The target was a Barstar (barnase inhibitor) domain-containing protein from Chitinimonas: MPLIRIEFVNVSQVEDFYEQLEGQLELDYEMGHSLDAVYDVLTDTEGTIELVWHDAGFSRVALGDWFLRVMDVLNIVSTERDDLTVTLD

The starting binder was an antibody Fv, with VH and VL each numbered sequentially: VH: QVQLVQSGAEVKKPGASVKVSCKGSGYTFKYYAMHWVRQAPGQRLEWIGEIAPLFGETKYNQKFKGRVTLTVDISASTAYMELSSLRSEDTAVYYCAREEFLQLVFLVLGIWGQGTLVTVSS VL: DVVMTQSPLSLPVTPGEPASISCRSSQSVSTEYLNTLLNWYLQKPGQSPQLLIYGVSNRASGVPDRFSGSGSGTDFTLKISRVEAEDVGVYYCMQDLQLPLTFGQGTKVEIK

Predicted complex (target, then binder):
């Protein structure tokens, strides 16, 4: 099973998140830029996923309520599969 | 250990202003929003507002908008709440509380200061 | 604003007996992906509030398992299976789905 490490760095706008996620997943299609698409992609990806969100406090402030919405999605996916971890640093 | 230590009790006359300080220690101050909550005698807890230190972004309970100002001094790891045009109903214990996330999504007020009694009397 | 309504407001209990506190929100406090942002705080006499339960049913670190939370939609319950003398104080439910953050009126638990 592959190990997929996704690192978010300097995420200050919503599009930073989507660009970094899509760029590190190596998809053979273009994913939608919506939280439902994030749910689908992370649910459908095979392998062990390690998500690391660097300077999450900065992103929390910069993204406001949208940060909470993406945490909502990451929480649900991490509870539905035991091979996805999320680290905020 | 994470601690929030507030300034001492204040006695004010109606119409004055008060500025309460809250010094954080044991964590990276600029990465956590600070909330302010008050409790008048025998009354429920009442959220006043929050400040995100890194950019100084504030959000206020509309009930207090125009009378409350939240600020921070990042170099001193200290948050401030200033309440102006004081009235007797502003007599309360004022708390600072640091937000934290549990299980990514659950924002809670996990660490509280000891409280600062502000008494407004003529 | 989301109005949080607790009952009872005063709850005298005999040590060793169960206690139950109800909290109702004026609207849903669940996120788009169904995480429910309903917390319980305890304020012991002369102390600052302390987190007791978060996300309806999760006990905060160090909270004894005699405390349990439940509920869904707009109706939530905190239960203490056997009240101890150290459990006296005022219990508040709180929602943090939307600003302003709002608390219930509080339920004063005391030994009778």
């Amino acid at each position: 099973m592959p190990l997929i490490r996704i690192e978010f760095v300097n995420v200050s706008q919503v599009e930073d998140f989507y660009e970094q996620l899509e760029g590190q997943l190596e998809l053979d299609y273009e994913m939608g830029h919506s939280l439902d698409a994030v749910y689908d992609v992370l649910t459908d990806t095979e392998g062990t996923i390690e998500l690391v969100w660097h300077d999450a406090g900065f992103s929390r402030v910069a993204l406001g309520d949208w940060f909470l919405r993406v945490m909502d999605v990451l929480n649900i996916v991490s509870t539905e599969r035991d091979d996805l971890t999320v680290t905020l640093d | 250990q994470v601690q929030l230590v507030q300034s001492g009790a204040e006695v004010k006359k109606p119409g004055a202003s008060v500025k309460v300080s809250c010094k954080g220690s044991g964590y990276t101050f600029k990465y956590y929003a600070m909330h302010w909550v008050r409790q008048a005698p025998g009354q429920r807890l009442e959220w006043i507002g929050e400040i995100a230190p890194l950019f100084g972004e504030t959000k206020y309970n509309q009930k207090f908008k125009g009378r409350v100002t939240l600020t921070v001094d990042i170099s001193a790891s200290t948050a401030y709440m200033e309440l102006s045009s004081l009235r007797s109903e502003d007599t309360a214990v004022y708390y600072c509380a640091r937000e934290e996330f549990l299980q990514l999504v659950f924002l809670v007020l996990g660490i509280w200061g000891q409280g600062t009694l502000v008494t407004v009397s003529s | 604003d989301v109005v949080m309504t607790q009952s009872p407001l005063s709850l005298p209990v005999t040590p060793g007996e169960p206690a139950s506190i109800s909290c109702r929100s004026s609207q849903s406090v669940s996120t788009e992906y169904l995480n429910t942002l309903l917390n319980w705080y305890l304020q012991k006499p002369g102390q600052s509030p302390q987190l007791l339960i978060y996300g309806v049913s999760n006990r905060a670190s160090g909270v004894p398992d005699r405390f349990s939370g439940s509920g869904s939609g707009t109706d939530f319950t905190l239960k203490i299976s056997r009240v101890e003398a150290e459990d006296v104080g005022v219990y508040y439910c709180m929602q943090d789905l939307q600003l302003p953050l709002t608390f219930g009126q509080g339920t004063k638990v005391e030994i009778k």

Every structure and outcome described here was computed rather than measured.

The complex with the VL N35Q variant was predicted to be looser than with the starting design, which remained the running best. In CDR-L1, Asn35 had hydrogen-bonded to target Asp72 and Asn75. Glutamine's extra carbon may have pushed the amide out of register, but the variant gave no reliable structure to check.

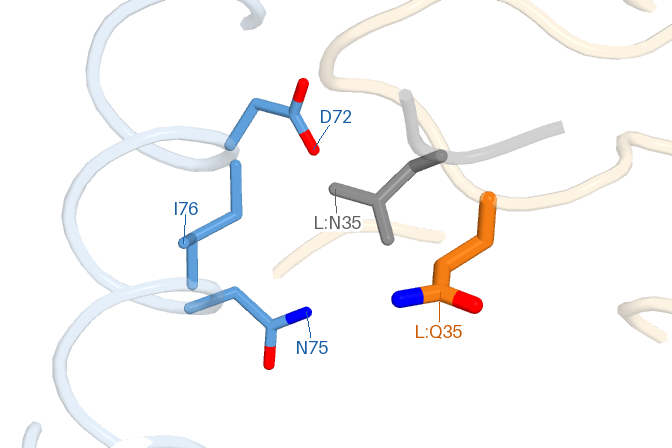
VL N35Q, with the old side chain in gray, the new one in orange, and target Asp72, Asn75 and Ile76 in blue. In every panel, a dashed line is a polar contact in that particular model; the text follows the consensus of the predictions, so the two can differ.

VH V105K, placed in the running best, seemed strongly unfavorable to predicted binding. This CDR-H3 valine had rested against target Met71, Asp72 and Asn75, and with lysine the binder could not be placed with confidence. A long, charged chain probably fitted poorly there, despite the nearby acid.

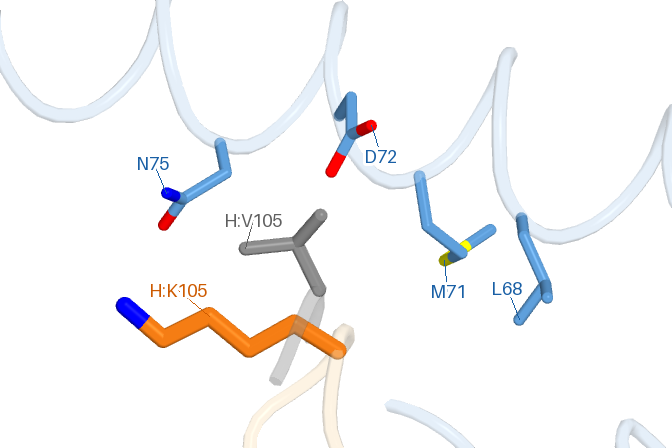
VH V105K beside target Leu68, Met71, Asp72 and Asn75.

VL L34G appeared to boost modelled binding and was carried forward. This CDR-L1 leucine had made no consistent target contact, and glycine only grazed target Asp72. Next door, however, VL Tyr33 gained packing against target Leu35. Glycine's backbone freedom may have let the loop seat that ring better.

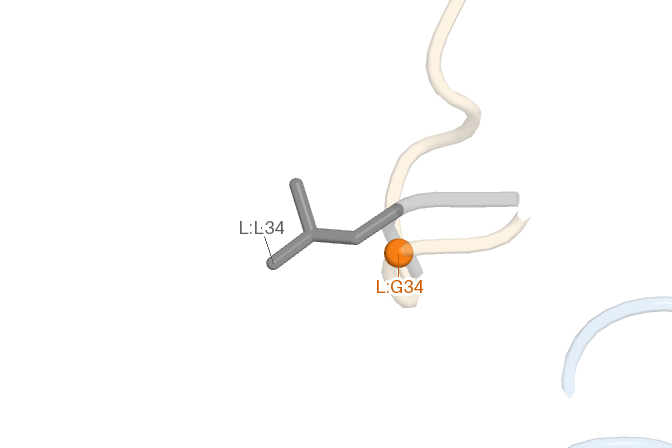
VL L34G, with no target residue near enough to be drawn.

The VL Y33R variant was predicted to associate less readily than the new running best. Tyrosine had lain against target Leu35, Tyr39, Asp72, Val73 and Ile76 while hydrogen-bonding to the side chain and backbone of Asp36. Arginine formed a salt bridge with target Asp36 but lost Leu35 and Tyr39, and VH Val105 lost target Met71. The charge pair apparently could not replace the ring's packing.

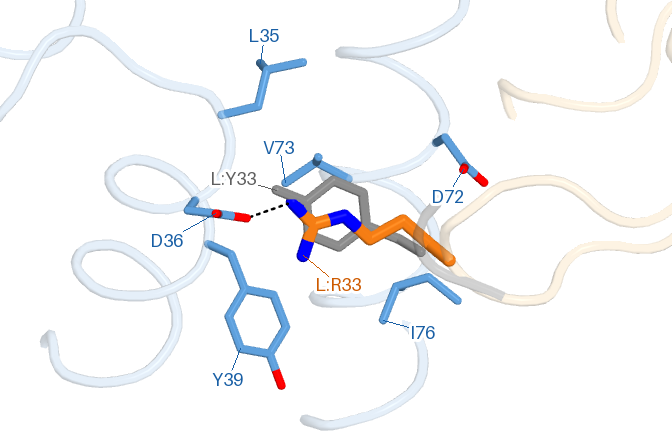
VL Y33R among target Leu35, Asp36, Tyr39, Asp72, Val73 and Ile76.

Carrying VL Y33A, the binder was expected to bind worse than the running best. Of the tyrosine's partners, alanine kept only target Asp72. The whole binder also shifted, with VH Leu54 and Phe55 leaving target Val61 and VH Glu50 moving against it. This suggested that the ring helped set the antibody's overall position.

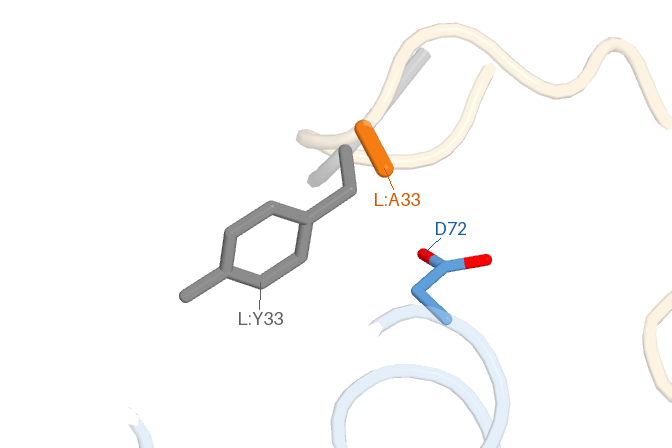
VL Y33A beside target Asp72, with the earlier binder laid onto the new pose.

For VH V105Q, the computed result was weaker binding. Glutamine kept valine's three target neighbors and added a hydrogen bond to Asn75, but VL Tyr33 lost its contact with target Leu35 and its backbone hydrogen bond to Asp72. Together with the lysine result, this pointed to a site suited to a compact, nonpolar side chain.

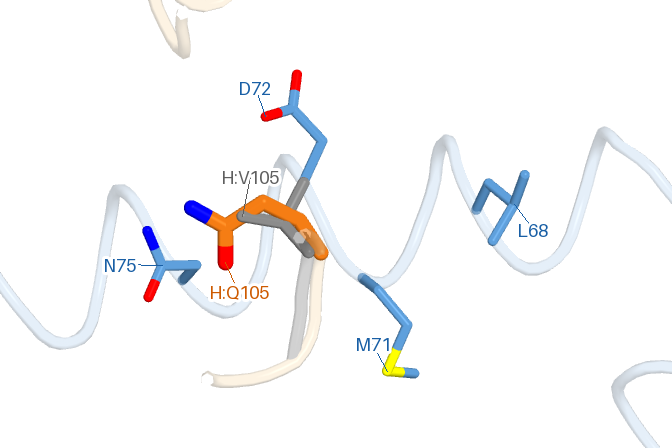
VH V105Q beside target Leu68, Met71, Asp72 and Asn75.

The complex bearing VH F55L was predicted to be about as tight as that of the running best. In CDR-H2, phenylalanine had covered target Val61 and Ala62, whereas leucine reached only Val61. A smaller hydrophobic group seemed sufficient for this patch, but brought no advantage, and phenylalanine stayed.

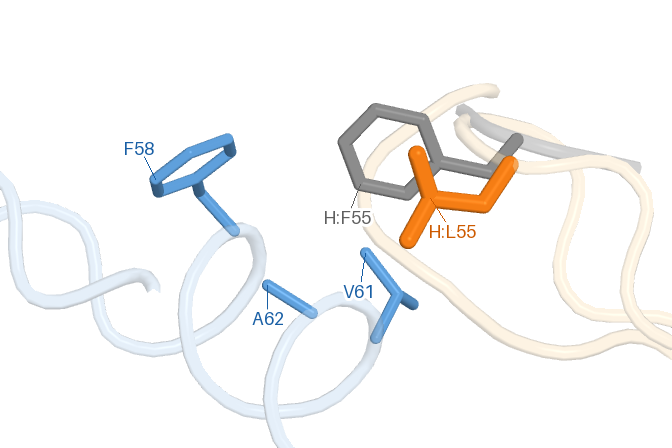
VH F55L near target Phe58, Val61 and Ala62.

VH L54F + VL Y33R seemed highly unfavorable to modelled binding. Leu54, in CDR-H2, had touched target Phe58 and Val61, so the pair altered both that contact and the VL tyrosine's site. No dependable structure emerged. VL Y33R alone had cost less, suggesting that the bulkier phenylalanine added harm, although VH L54F was never tried by itself.

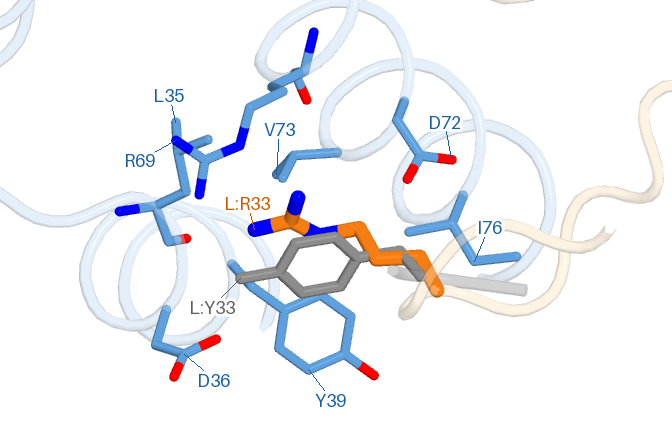
VL Y33R in the double variant, laid onto the earlier design's pose, near target Leu35, Asp36, Tyr39, Arg69, Asp72, Val73 and Ile76.

VH A33I appeared to strengthen predicted binding and joined VL L34G in the running best. This CDR-H1 alanine had no steady partner, while isoleucine just reached target Arg60 and Val61. The larger nonpolar side chain may have filled a gap, though such light contact explained the gain only in part.

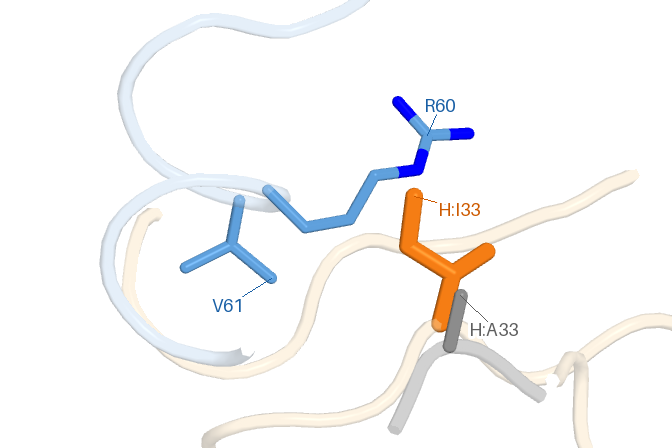
VH A33I beside target Arg60 and Val61.

The VH K30T variant was modelled as associating about as readily as the running best and was not kept. Lysine and threonine alike merely brushed target Val61 from CDR-H1. Neighboring VH Tyr31 gained a hydrogen bond and packing with target Asp55, without evident benefit.

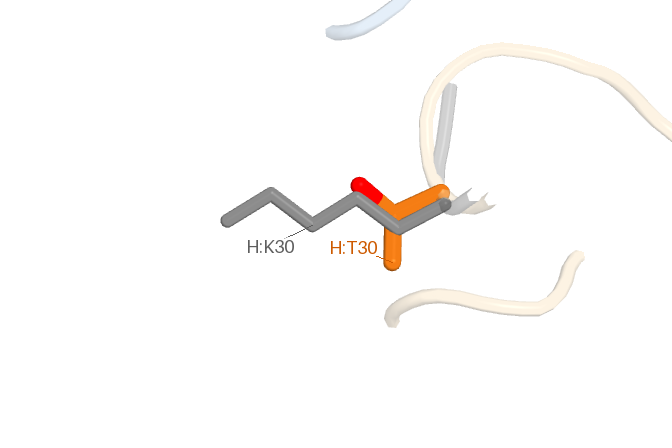
VH K30T, with no target residue near enough to be drawn.

With VL Y33L, the binder was predicted to bind worse than the running best. Leucine still met target Asp72, Val73 and Ile76, but lost Leu35 and the tyrosine's hydrogen bonds. VL Glu32 also lost its salt bridge to target Arg69. Hydrophobic character alone was apparently not enough here.

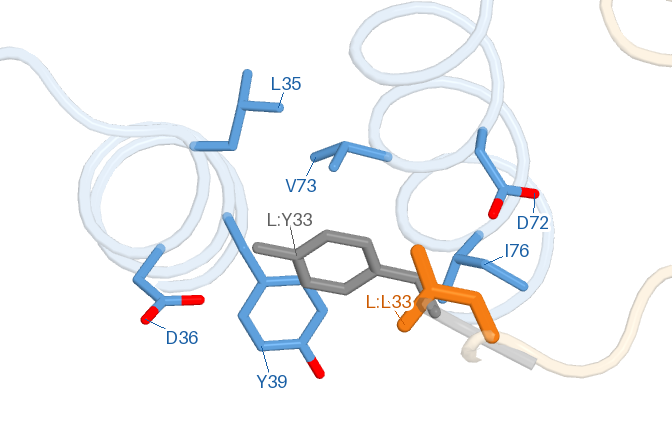
VL Y33L among target Leu35, Asp36, Tyr39, Asp72, Val73 and Ile76.

Computed binding was essentially unaltered by VL Y33F, so tyrosine stayed. Phenylalanine nestled against target Leu35, Tyr39, Asp72, Val73 and Ile76 and kept the backbone hydrogen bond to Asp72, while giving up the bonds to Asp36. Set beside arginine, alanine and leucine, it implied that the aromatic ring mattered and the hydroxyl was dispensable.

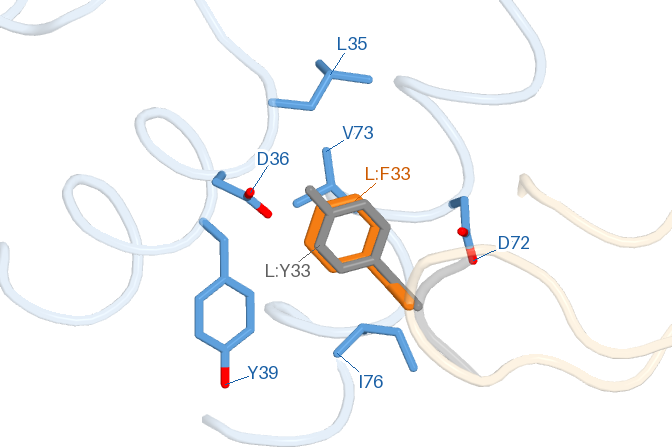
VL Y33F among target Leu35, Asp36, Tyr39, Asp72, Val73 and Ile76.

The predicted complex with VH F101W was about as tight as with the running best, and the mutation was not retained. In CDR-H3, phenylalanine had contacted target Arg60, Phe67 and Leu68. Tryptophan kept Arg60 and traded the others for Gly57, so either ring seemed able to serve.

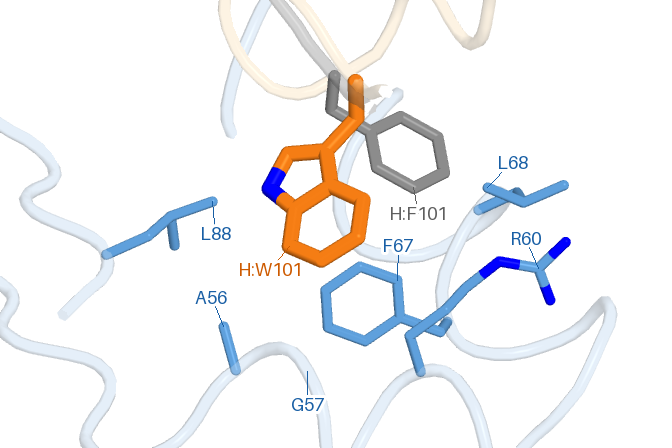
VH F101W near target Gly57, Arg60, Phe67 and Leu68.

VH K59R + VH L107R seemed favorable to predicted binding, and both entered the running best. In CDR-H2, Arg59 preserved lysine's salt bridge to target Asp65, perhaps with better geometry from its broad guanidinium group. In CDR-H3, Arg107 gave up leucine's contact with target Leu68 and sat near target Arg60, an ordinarily repulsive pairing. Meanwhile VL Leu37 picked up target Leu68, and VH Leu54 lost target Val61. These contacts did not clearly explain the gain, and neither mutation could be credited alone.

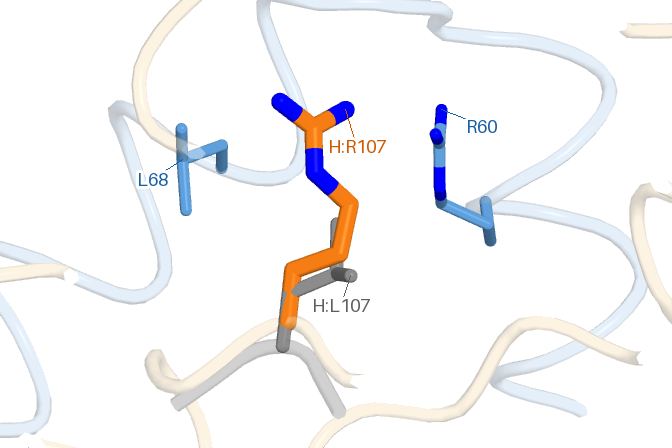
VH L107R beside target Arg60 and Leu68.

VH R59S + VH R107L appeared to compromise modelled binding. Serine lost the salt bridge to target Asp65 and found no lasting partner. The restored leucine only skimmed target Arg60, VL Leu37 left target Leu68, and VH Leu54 regained target Val61. The missing bridge was a plausible cause, but the two mutations' effects could not be separated.

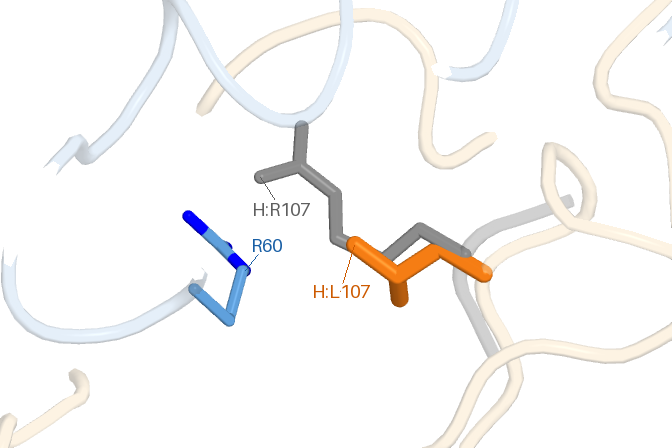
VH R107L beside target Arg60.

The VH R59Q variant was expected to associate less readily than the running best. Glutamine replaced the salt bridge to target Asp65 with a hydrogen bond, and acidic VH Glu50 now lay near that aspartate. Farther off, VH Phe101 traded target Phe67 and Leu68 for Gly57, and VH Gln103 lost its backbone hydrogen bond to target Asn75. With VH Arg107 unchanged, this suggested that positive charge at VH 59 mattered in its own right.

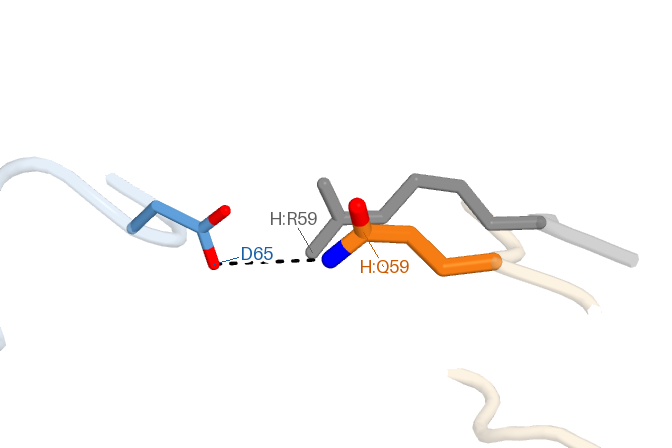
VH R59Q beside target Asp65.

The best design overall combined VL L34G + VH A33I + VH K59R + VH L107R. Its interface was confidently modelled, and it was predicted to bind far better than the start.

Its sequence was: VH: QVQLVQSGAEVKKPGASVKVSCKGSGYTFKYYIMHWVRQAPGQRLEWIGEIAPLFGETRYNQKFKGRVTLTVDISASTAYMELSSLRSEDTAVYYCAREEFLQLVFRVLGIWGQGTLVTVSS VL: DVVMTQSPLSLPVTPGEPASISCRSSQSVSTEYGNTLLNWYLQKPGQSPQLLIYGVSNRASGVPDRFSGSGSGTDFTLKISRVEAEDVGVYYCMQDLQLPLTFGQGTKVEIK

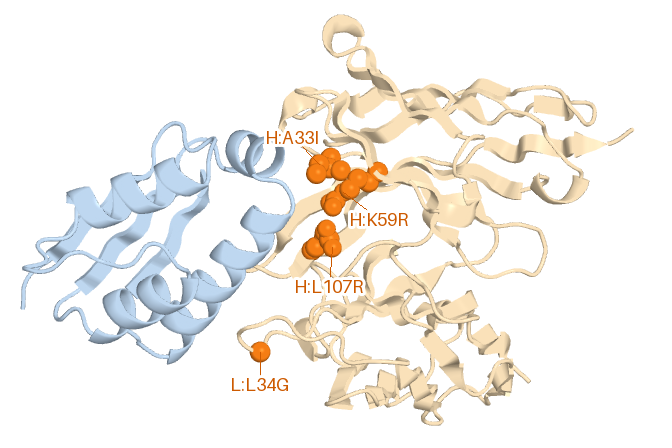
The whole final complex, with the target pale blue, the binder pale orange, and side chains that differ from the start as orange spheres.

For this target, the predictions favored a binder that packed closely along its helices and answered their charges. In VL, that meant an aromatic ring at 33, tyrosine or phenylalanine, against target Leu35, Val73 and Ile76, with glycine at 34 and a short amide at 35 facing target Asp72 and Asn75. In VH, it meant a compact valine at 105, isoleucine over alanine at 33, and a positive side chain at 59 opposite target Asp65, with arginines at VH 59 and 107 favored as a pair.

VH 55 accepted phenylalanine or leucine, and VH 101 phenylalanine or tryptophan. The final interface also paired VH Glu99 with target Arg60 and set VH Leu104 against target Met71, Leu74, Val86 and Leu88, though neither position was varied. The predictions argued against long polar side chains at VH 105, a longer amide at VL 35, a neutral residue at VH 59, and loss of the ring at VL 33, even when a new hydrogen bond or salt bridge came in exchange.